# Tuning a nanobody against a DUF3016 protein

The target is a DUF3016 domain-containing protein from an unclassified Psychrosphaera, and the binder is a 126-residue nanobody.

Target sequence: MKLGLLIIFFLTLPTAAYFDENAKNVNVTWHQPAKYTDVRGTNESKARFQKRVFNQLEKHIVKLAASLPKDIQLDMTITDVNLAGDVQFNFSMNREIRIVKSIYWPKIAFDFKITQSDKLLDQGSVVIKDMSFMHRGGLLRSSSDSFKYDKRLLTNWFNNELQQKVTNFGKINSAVMSE

Starting nanobody: QVQLQESGGGLVQAGGSLRLSCAASGSTVKYGPFGWYRQAPGKEREFVAGINWTGWTNYADSVKGRFTISRDNAKNTVYLQMNSLKPEDTAVYYCAVKLRKVIDIDSNTNTGNLYWGQGTQVTVSS

Modelled complex:
């Protein structure tokens, strides 16, 4: 068989292998994004901004899911995004800017399903928020990532809720369901 | 205050059909996934079918292809269409729901507890 020909096409996708294919244990769906509470840009088209936000958040979710056991599948359907801050008209600059203040906390809503080898471990609907997002210590305030607070929401849910469910998967089917 | 009201159970001959309904009280916004469970005499309660808020469904292997779960979010109502019924489907069928969980990083105000209906008897005679 022609061994030299089959390599060419696979080598043209190094970016996909970089962030994706070893972590295909998560699937993210964006449900009716036109209805989201706040995914609004200031200096670019709404479509371009939303695409950038969803790409950034999805990449972060894929990165978080890479630490899950290989037989665990996470499915997420995002139903609302409310980015940290609020877009307001700035009279001094005569343009809109996103104002980040403690009263404009981030929120993300989604459905999730966790399966292991096609067996349902858990499912639910959640709203995650961080009302104290500007009062936490650490290095996050100095980060240049525009979506750092929104990504921290996902990181917190992953570490404090999802990982606990996966660790206790046998107990979830019995105790939680009978209550 | 979660109240679930099942209806539609009864006696049916093997090969027949029944449609169960479960109406949940209150606002549609607070409910996450619904499920149907069943318990035969002397057996543990088992999962039958589930449906999340956005419409994804899951089924136990024993009912796949015969049972269909659906929901009407506007009415807070979930349905179980049961076709090709067998005597081993005889059980009390329970509706269950999880509340939508609201999580602030500093506090968790909801544990995601399952709430249960009273059950409805389904009897399949051979």
């Amino acid at each position: 068989m022609k061994l030299g020909l089959l390599i060419i096409f696979f080598l043209t996708l190094p970016t996909a292998a970089y962030f994706d294919e070893n972590a295909k244990n998560v699937n993210v769906t964006w449900h009716q994004p036109a209805k989201y509470t706040d995914v609004r840009g200031t200096n670019e088209s709404k479509a371009r901004f939303q695409k950038r936000v969803f790409n950034q958040l999805e990449k972060h979710i894929v990165k978080l899911a890479a630490s899950l056991p290989k037989d665990i599948q996470l499915d997420m359907t995002i139903t609302d995004v409310n980015l940290a801050g609020d877009v307001q008209f700035n009279f001094s600059m005569n343009r809109e800017i996103r104002i980040v203040k403690s009263i404009y906390w981030p929120k993300i809503a989604f459905d999730f399903k966790i399966t292991q080898s096609d067996k349902l471990l858990d499912q639910g609907s959640v709203v995650i928020k961080d009302m104290s997002f500007m009062h936490r210590g650490g290095l996050l305030r100095s980060s240049s990532d525009s979506f750092k607070y929104d990504k921290r929401l996902l990181t917190n849910w992953f570490n404090n809720e999802l990982q606990q469910k996966v660790t206790n998967f046998g107990k979830i089917n019995s105790a939680v369901m009978s209550e | 205050q979660v109240q679930l009201q099942e209806s539609g159970g009864g006696l049916v001959q093997a090969g027949g059909s029944l449609r169960l309904s479960c109406a949940a009280s209150g606002s549609t916004v607070k409910y996450g996934p619904f499920g149907w469970y069943r318990q035969a005499p002397g057996k543990e309660r088992e999962f039958v079918a589930g449906i999340n808020w956005t419409g994804w469904t899951n089924y136990a292997d024993s009912v796949k292809g015969r049972f269909t779960i659906s929901r009407d979010n506007a009415k807070n109502t979930v349905y179980l269409q049961m076709n090709s019924l067998k005597p081993e489907d005889t059980a009390v069928y329970y509706c269950a729901v999880k509340l939508r969980k609201v999580i602030d990083i500093d506090s968790n105000t909801n544990t995601g507890n399952l709430y249960w209906g009273q059950g409805t008897q389904v009897t399949v005679s051979s």

All structures and binding outcomes here are computed, not measured. Numbering is sequential along each chain rather than by an antibody scheme, and residues belong to the binder unless marked as the target's.

In the starting design, CDR3 pairs its backbone with the target strand running from S125 to K129, using K101, I103 and I105. CDR2 lies across the neighbouring sheet around target T77, T79, D111 and K113. Each round modifies the best design so far, called the reference, which begins as this nanobody.

## Round 1: N52L and N108E

Consider N52L and N108E: N52 rests against target D111, and N108 grazes target E161. Relative to the reference, predicted affinity is raised greatly. L52 reaches target Q123 and G124 as well as D111, while E108 makes no lasting contact. Leucine's broader nonpolar surface plausibly helps, though neither substitution is tested alone. Both are carried forward.

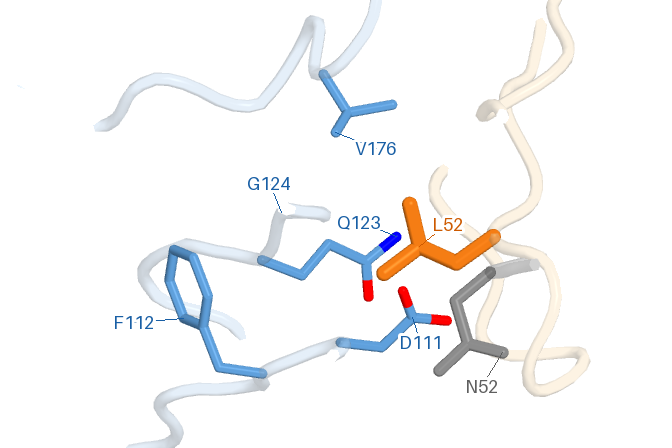
N52L near target D111, Q123 and G124, with the old side chain gray, the new one orange and target residues blue. Only one of the repeated predictions is pictured each time, with dashes for its possible hydrogen bonds; the description keeps to bonds found in a majority of the models.

## Round 2: Y31R and A96K

Y31 lies against target T79, and A96 has no steady contact. With Y31R and A96K, predicted binding weakens sharply. R31 only brushes target S125, and K96 stays off the target. Losing the ring's packing may hurt, as may putting a charge at the base of CDR3. The reference stands.

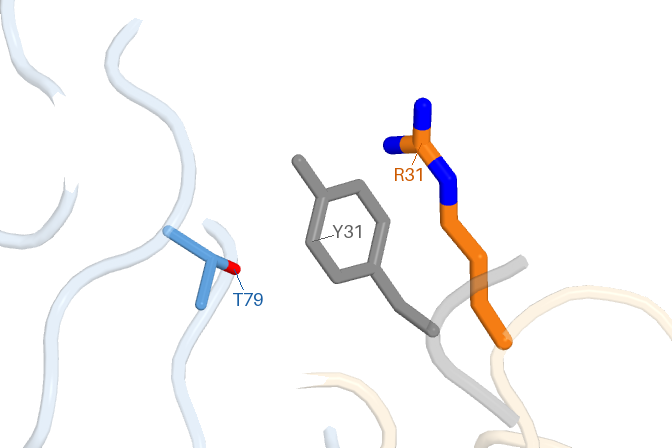
Y31R beside target T79.

## Round 3: W53Y, W56Y and R100P

W53 covers target H31 and T79, W56 spans target D75 and D111 through K113, and R100 forms a salt bridge with target D111. As a result of W53Y, W56Y and R100P, modelled affinity decreases steeply. Y53 keeps its packing partners, Y56 loses target D75 and D111, and P100 touches only target S125. Proline, rigid and unable to donate hydrogen bonds, is a likely culprit. The set is dropped.

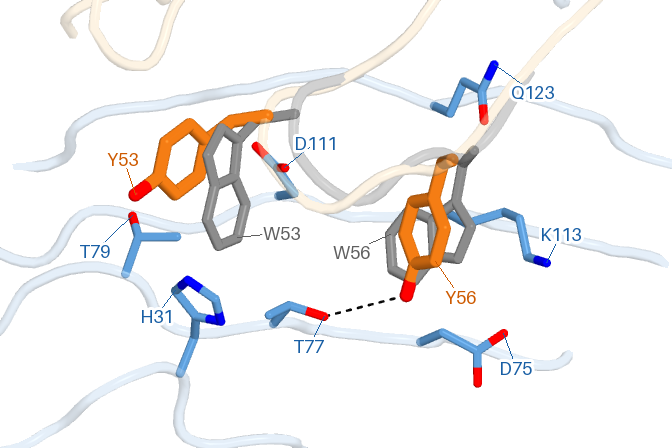
W53Y and W56Y among target H31, D75, T79, D111 and K113.

## Round 4: K101L and I105D

Consider K101L and I105D. Both original residues pair with the target strand, and I105 also nestles against target L153 and N156. Expected affinity is lowered greatly, and the variant cannot be placed reliably. Aspartate would put a charge against a partly nonpolar patch beside the like-charged target D130, which may explain the result. Neither is kept.

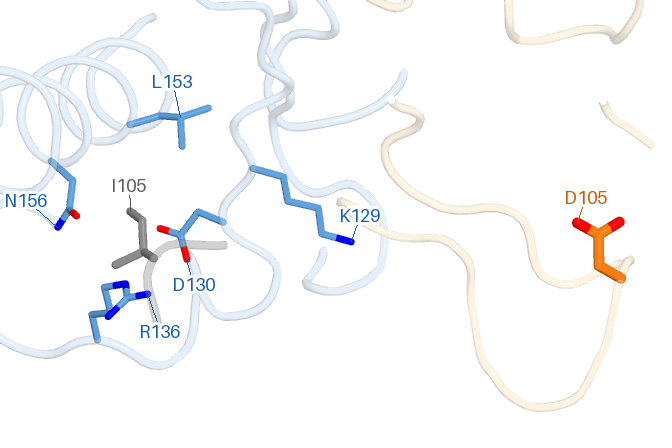
I105D laid onto the reference pose, with target D130, R136, L153 and N156.

## Round 5: T57I, D106S and T109Y

T57 and T109 skim the target, while D106 hydrogen-bonds to target S132 and pairs with target R136. With T57I, D106S and T109Y, computed binding weakens markedly. S106 merely rests on target S132, and I57 and Y109 find no stable partner. Polar bonds lost without compensating packing may contribute. The reference is unchanged.

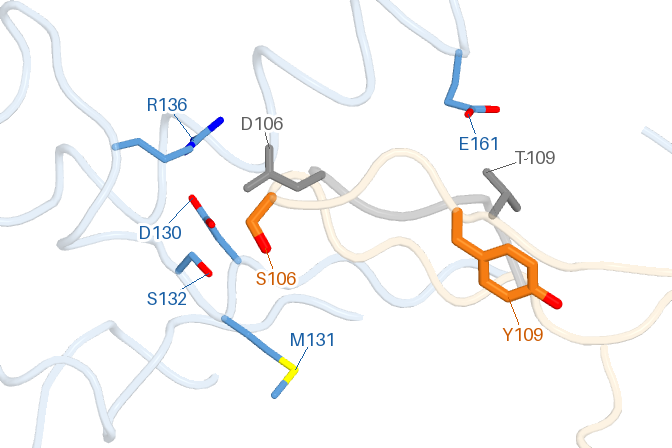
D106S and T109Y near target S132, R136 and E161.

## Round 6: W53Q and V102Y

W53 packs against target H31 and T79, and V102 against target K129. As a result of W53Q and V102Y, predicted affinity decreases sharply. Q53 only grazes target D111, and Y102 leans on target V127 instead. Glutamine probably cannot replace the ring's broad face. Both are discarded.

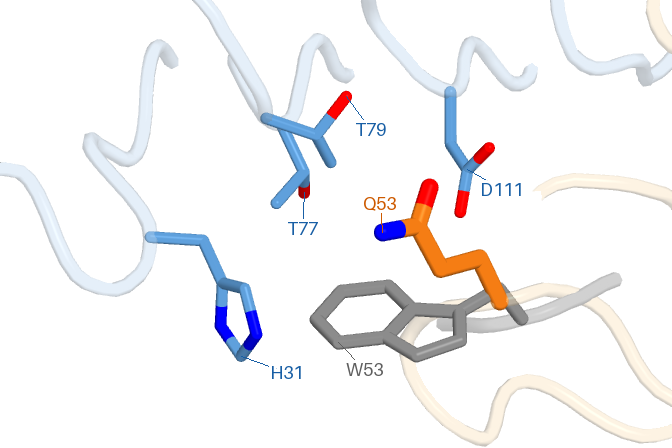
W53Q with target H31, T79 and D111.

## Round 7: N58S and D106F

Consider N58S and D106F, where N58 touches target L120 and D106 bonds with target S132 and R136. Modelled affinity is lowered greatly, and no trustworthy pose emerges. A bulky ring may fit poorly in this polar spot, but there are no reliable contacts to confirm it. The reference stays.

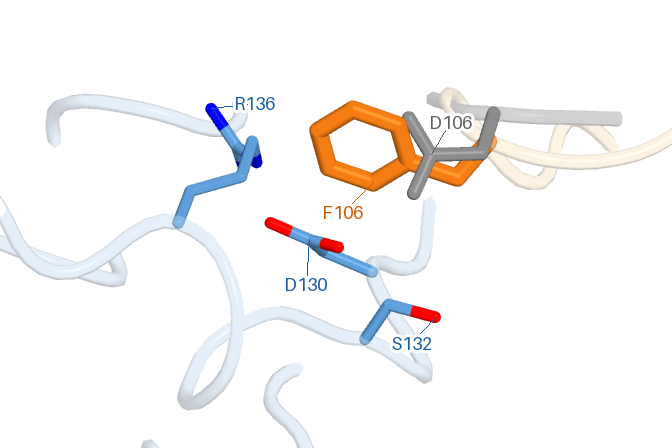
D106F with target D130, S132 and R136.

## Round 8: P33S and D106G

P33 sits against target S125, and D106 pairs with target R136 while lying near target D130. With P33S and D106G, predicted binding weakens. Both new residues make only glancing contact, and the pose shifts, separating Y31 from target T79 and W53 from target H31. That lost packing may be the cost. The pair is set aside.

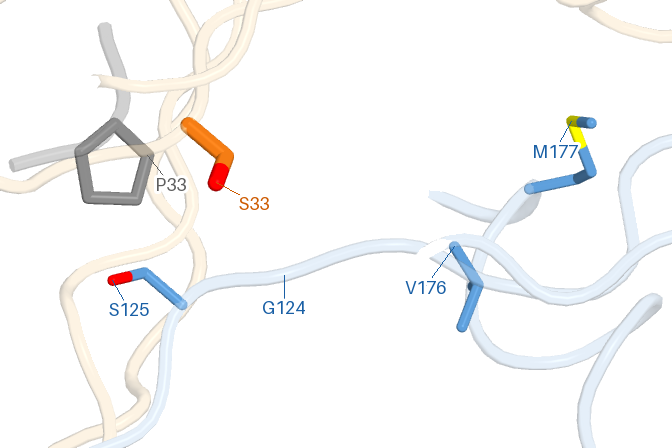
P33S near target G124 and S125.

## Round 9: W53F, T54S and W56F

The tryptophans flank T54, which hydrogen-bonds to target D111; W53 covers target H31 and T79, and W56 reaches target D75 and K113. As a result of W53F, T54S and W56F, computed affinity increases. All three keep their partners, and R100 gains a hydrogen bond to the backbone of target F110. Smaller rings may settle more easily on the sheet, while serine preserves the hydroxyl. This becomes the reference.

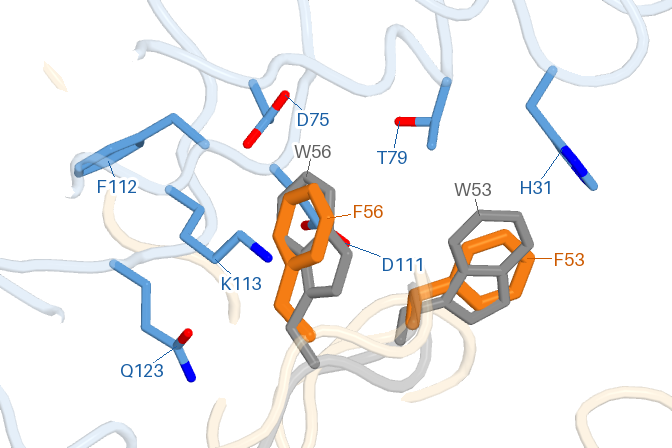
W53F and W56F over target H31, D75, T79, D111 and K113.

## Round 10: F56I and I103L

Consider F56I and I103L: F56 spans target D75 and D111 through K113, and I103 packs against target V126, I128 and E161. Predicted affinity is lowered greatly. I56 only skims the sheet, and L103 keeps the backbone pairing but loses target V126. Position 56 seems to need a flat ring, and isoleucine's branching may better suit a strand at 103. Neither is retained.

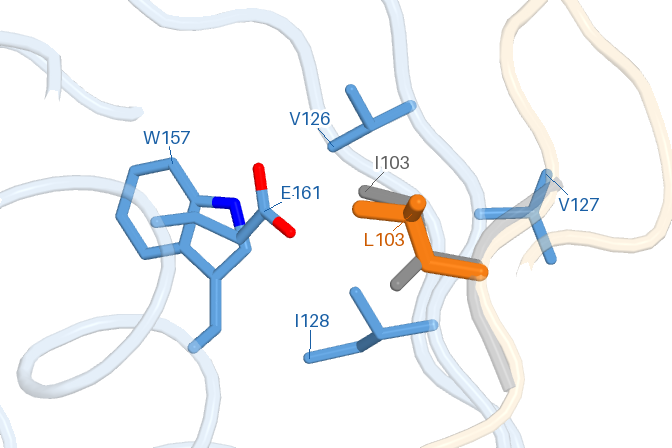
I103L beside target V126, I128 and E161.

## Round 11: F34M and I103T

F34 brushes target V176 and M177, while I103 lies against target V126, I128 and E161. With F34M and I103T, modelled binding weakens. M34 remains marginal, and T103 holds the backbone hydrogen bonds but loses the side-chain packing. Threonine branches like isoleucine, so nonpolar bulk probably matters too. The reference stands.

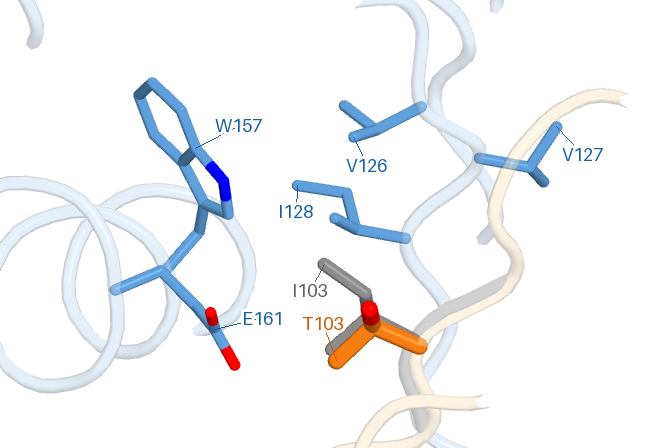
I103T beside target V126, I128 and E161.

## Round 12: P33I and R100G

P33 touches target S125 and V176, and R100 bonds with target T79, F110, D111 and S125. As a result of P33I and R100G, expected affinity decreases steeply. I33 packs against target G124 and S125, but G100 hardly makes contact, and F56 loses target D75 and D111. Removing the long arginine likely leaves a gap and loosens the loop. Both are dropped.

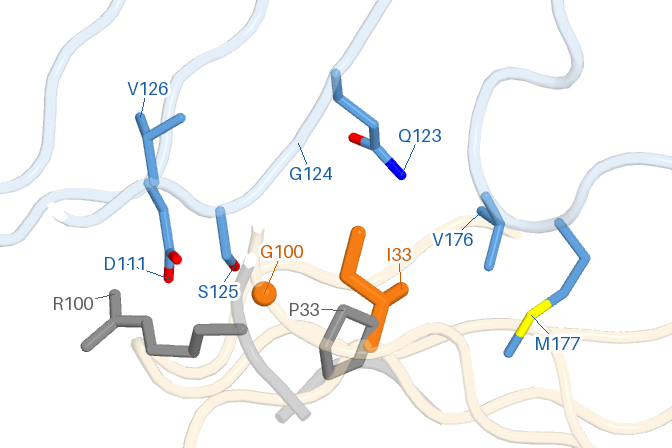
P33I and R100G near target D111, G124, S125 and V176.

## Round 13: T57N and R100K

Consider T57N, at a residue grazing target L120 and Q123, and R100K, at the arginine paired with target D111. Predicted affinity is lowered. N57 stays peripheral, while K100 retains target T79, S125 and V127 but loses target A109, F110 and D111. Charge alone apparently does not replace arginine's reach and flat, branched tip. The reference is kept.

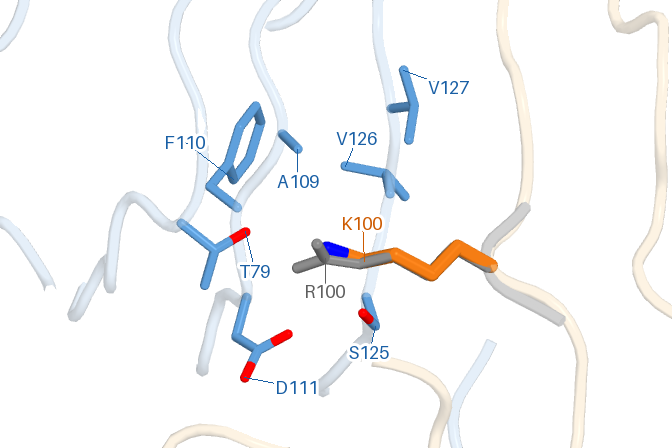
R100K among target T79, F110, D111, S125 and V127.

## Round 14: L52V and F56A

L52 touches target D111, Q123, G124 and V176, and F56 covers the sheet around target K113. With L52V and F56A, computed binding weakens sharply. V52 reaches only target D111 and Q123, and A56 loses steady contact altogether. Both side chains are probably too short for this surface, and neither is adopted.

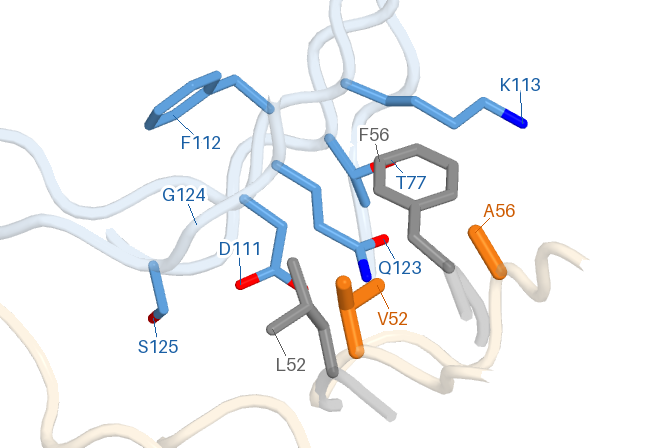
L52V and F56A near target D111, K113, Q123 and G124.

## Round 15: P33S and D106G

This pair returns on a reference that now carries F53, S54 and F56. P33 touches target S125 and V176, and D106 pairs with target R136. As a result of P33S and D106G, predicted affinity increases. The new residues again make little contact and the pose shifts, but now K101 gains a salt bridge with target E161, and I105's backbone bonds to target R136. Added flexibility may allow a seating that suits the smaller CDR2 residues, which would explain the contrast with round 8. Both are carried forward.

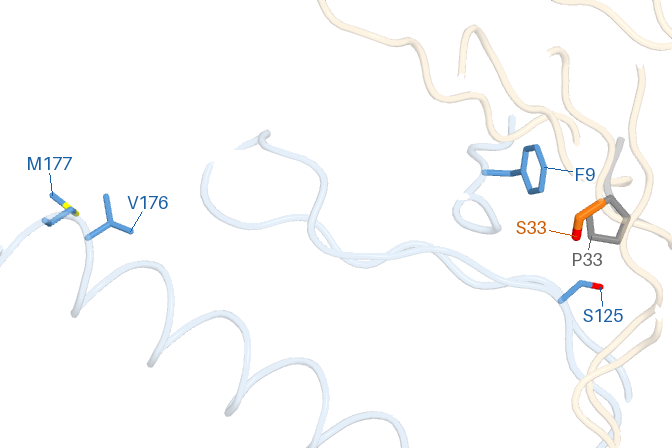
P33S near target S125, V176 and M177.

## Round 16: Y31T, L52M and G55I

Consider Y31T, L52M and G55I. Y31 rests on target T79, L52 on target D111, Q123 and G124, and G55 is off the interface. Modelled affinity is lowered greatly. T31 only brushes target S125, M52 loses target G124, and I55 finds no partner as the pose shifts. Besides the lost packing, isoleucine may strain a turn that needs glycine. The reference stays.

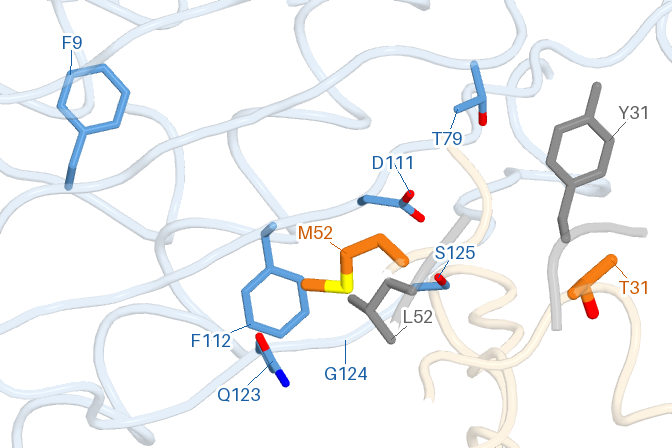
Y31T and L52M near target T79, D111, G124 and S125.

## Round 17: G35P and I51F

Neither G35 nor I51 steadily touches the target. With G35P and I51F, predicted binding weakens sharply. The replacements make no steady contact either, yet the pose moves, pulling Y31 from target T79 and F53 from target H31. Direct contacts cannot explain this; distorted support for the loops might. Both are discarded.

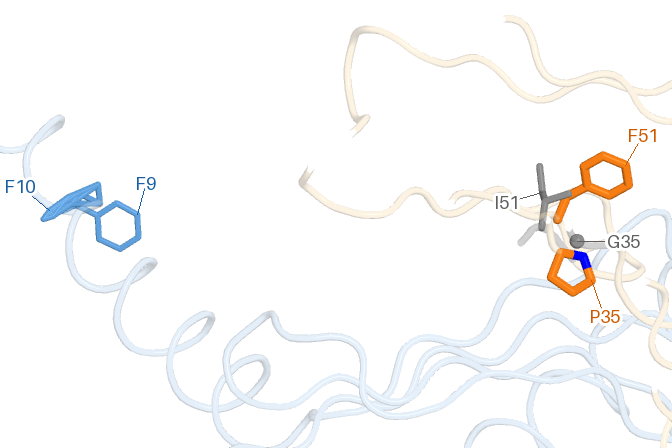
G35P and I51F, with target F9 and F10.

## What this target asks of a binder

The best design comes from round 15 and carries P33S, N52L, W53F, T54S, W56F, D106G and N108E. It is predicted to bind far better than the start, with a confidently modelled interface.

Final nanobody: QVQLQESGGGLVQAGGSLRLSCAASGSTVKYGSFGWYRQAPGKEREFVAGILFSGFTNYADSVKGRFTISRDNAKNTVYLQMNSLKPEDTAVYYCAVKLRKVIDIGSETNTGNLYWGQGTQVTVSS

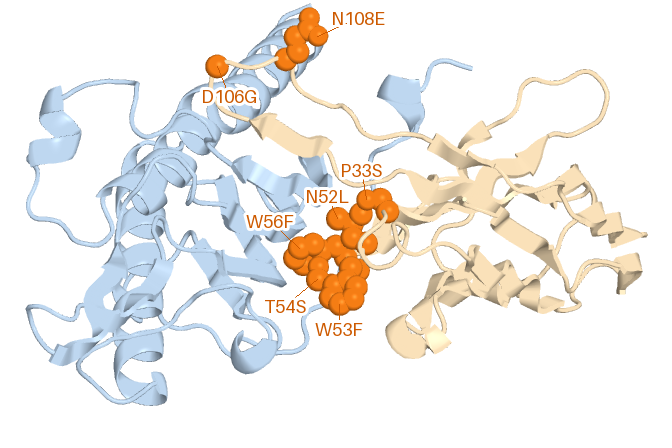
The final complex, with the target pale blue, the binder pale orange and side chains that differ from the start as orange spheres.

The predictions favor a CDR3 that pairs with the target strand from S125 to K129, with arginine at 100, lysine at 101 facing target E161, and isoleucines at 103 and 105 packing against target I128 and L153. On the adjoining sheet, they favor tyrosine at 31, leucine at 52, phenylalanines at 53 and 56, and a small hydroxyl side chain at 54 for target D111.

They disfavor replacing those rings with nonaromatic residues, shortening 52 or 100, making 103 or 105 polar, and adding bulk or rigidity at the loop supports. Serine at 33 with glycine at 106 is favored only alongside the revised CDR2. Since every round combines substitutions, each single-position preference remains an inference.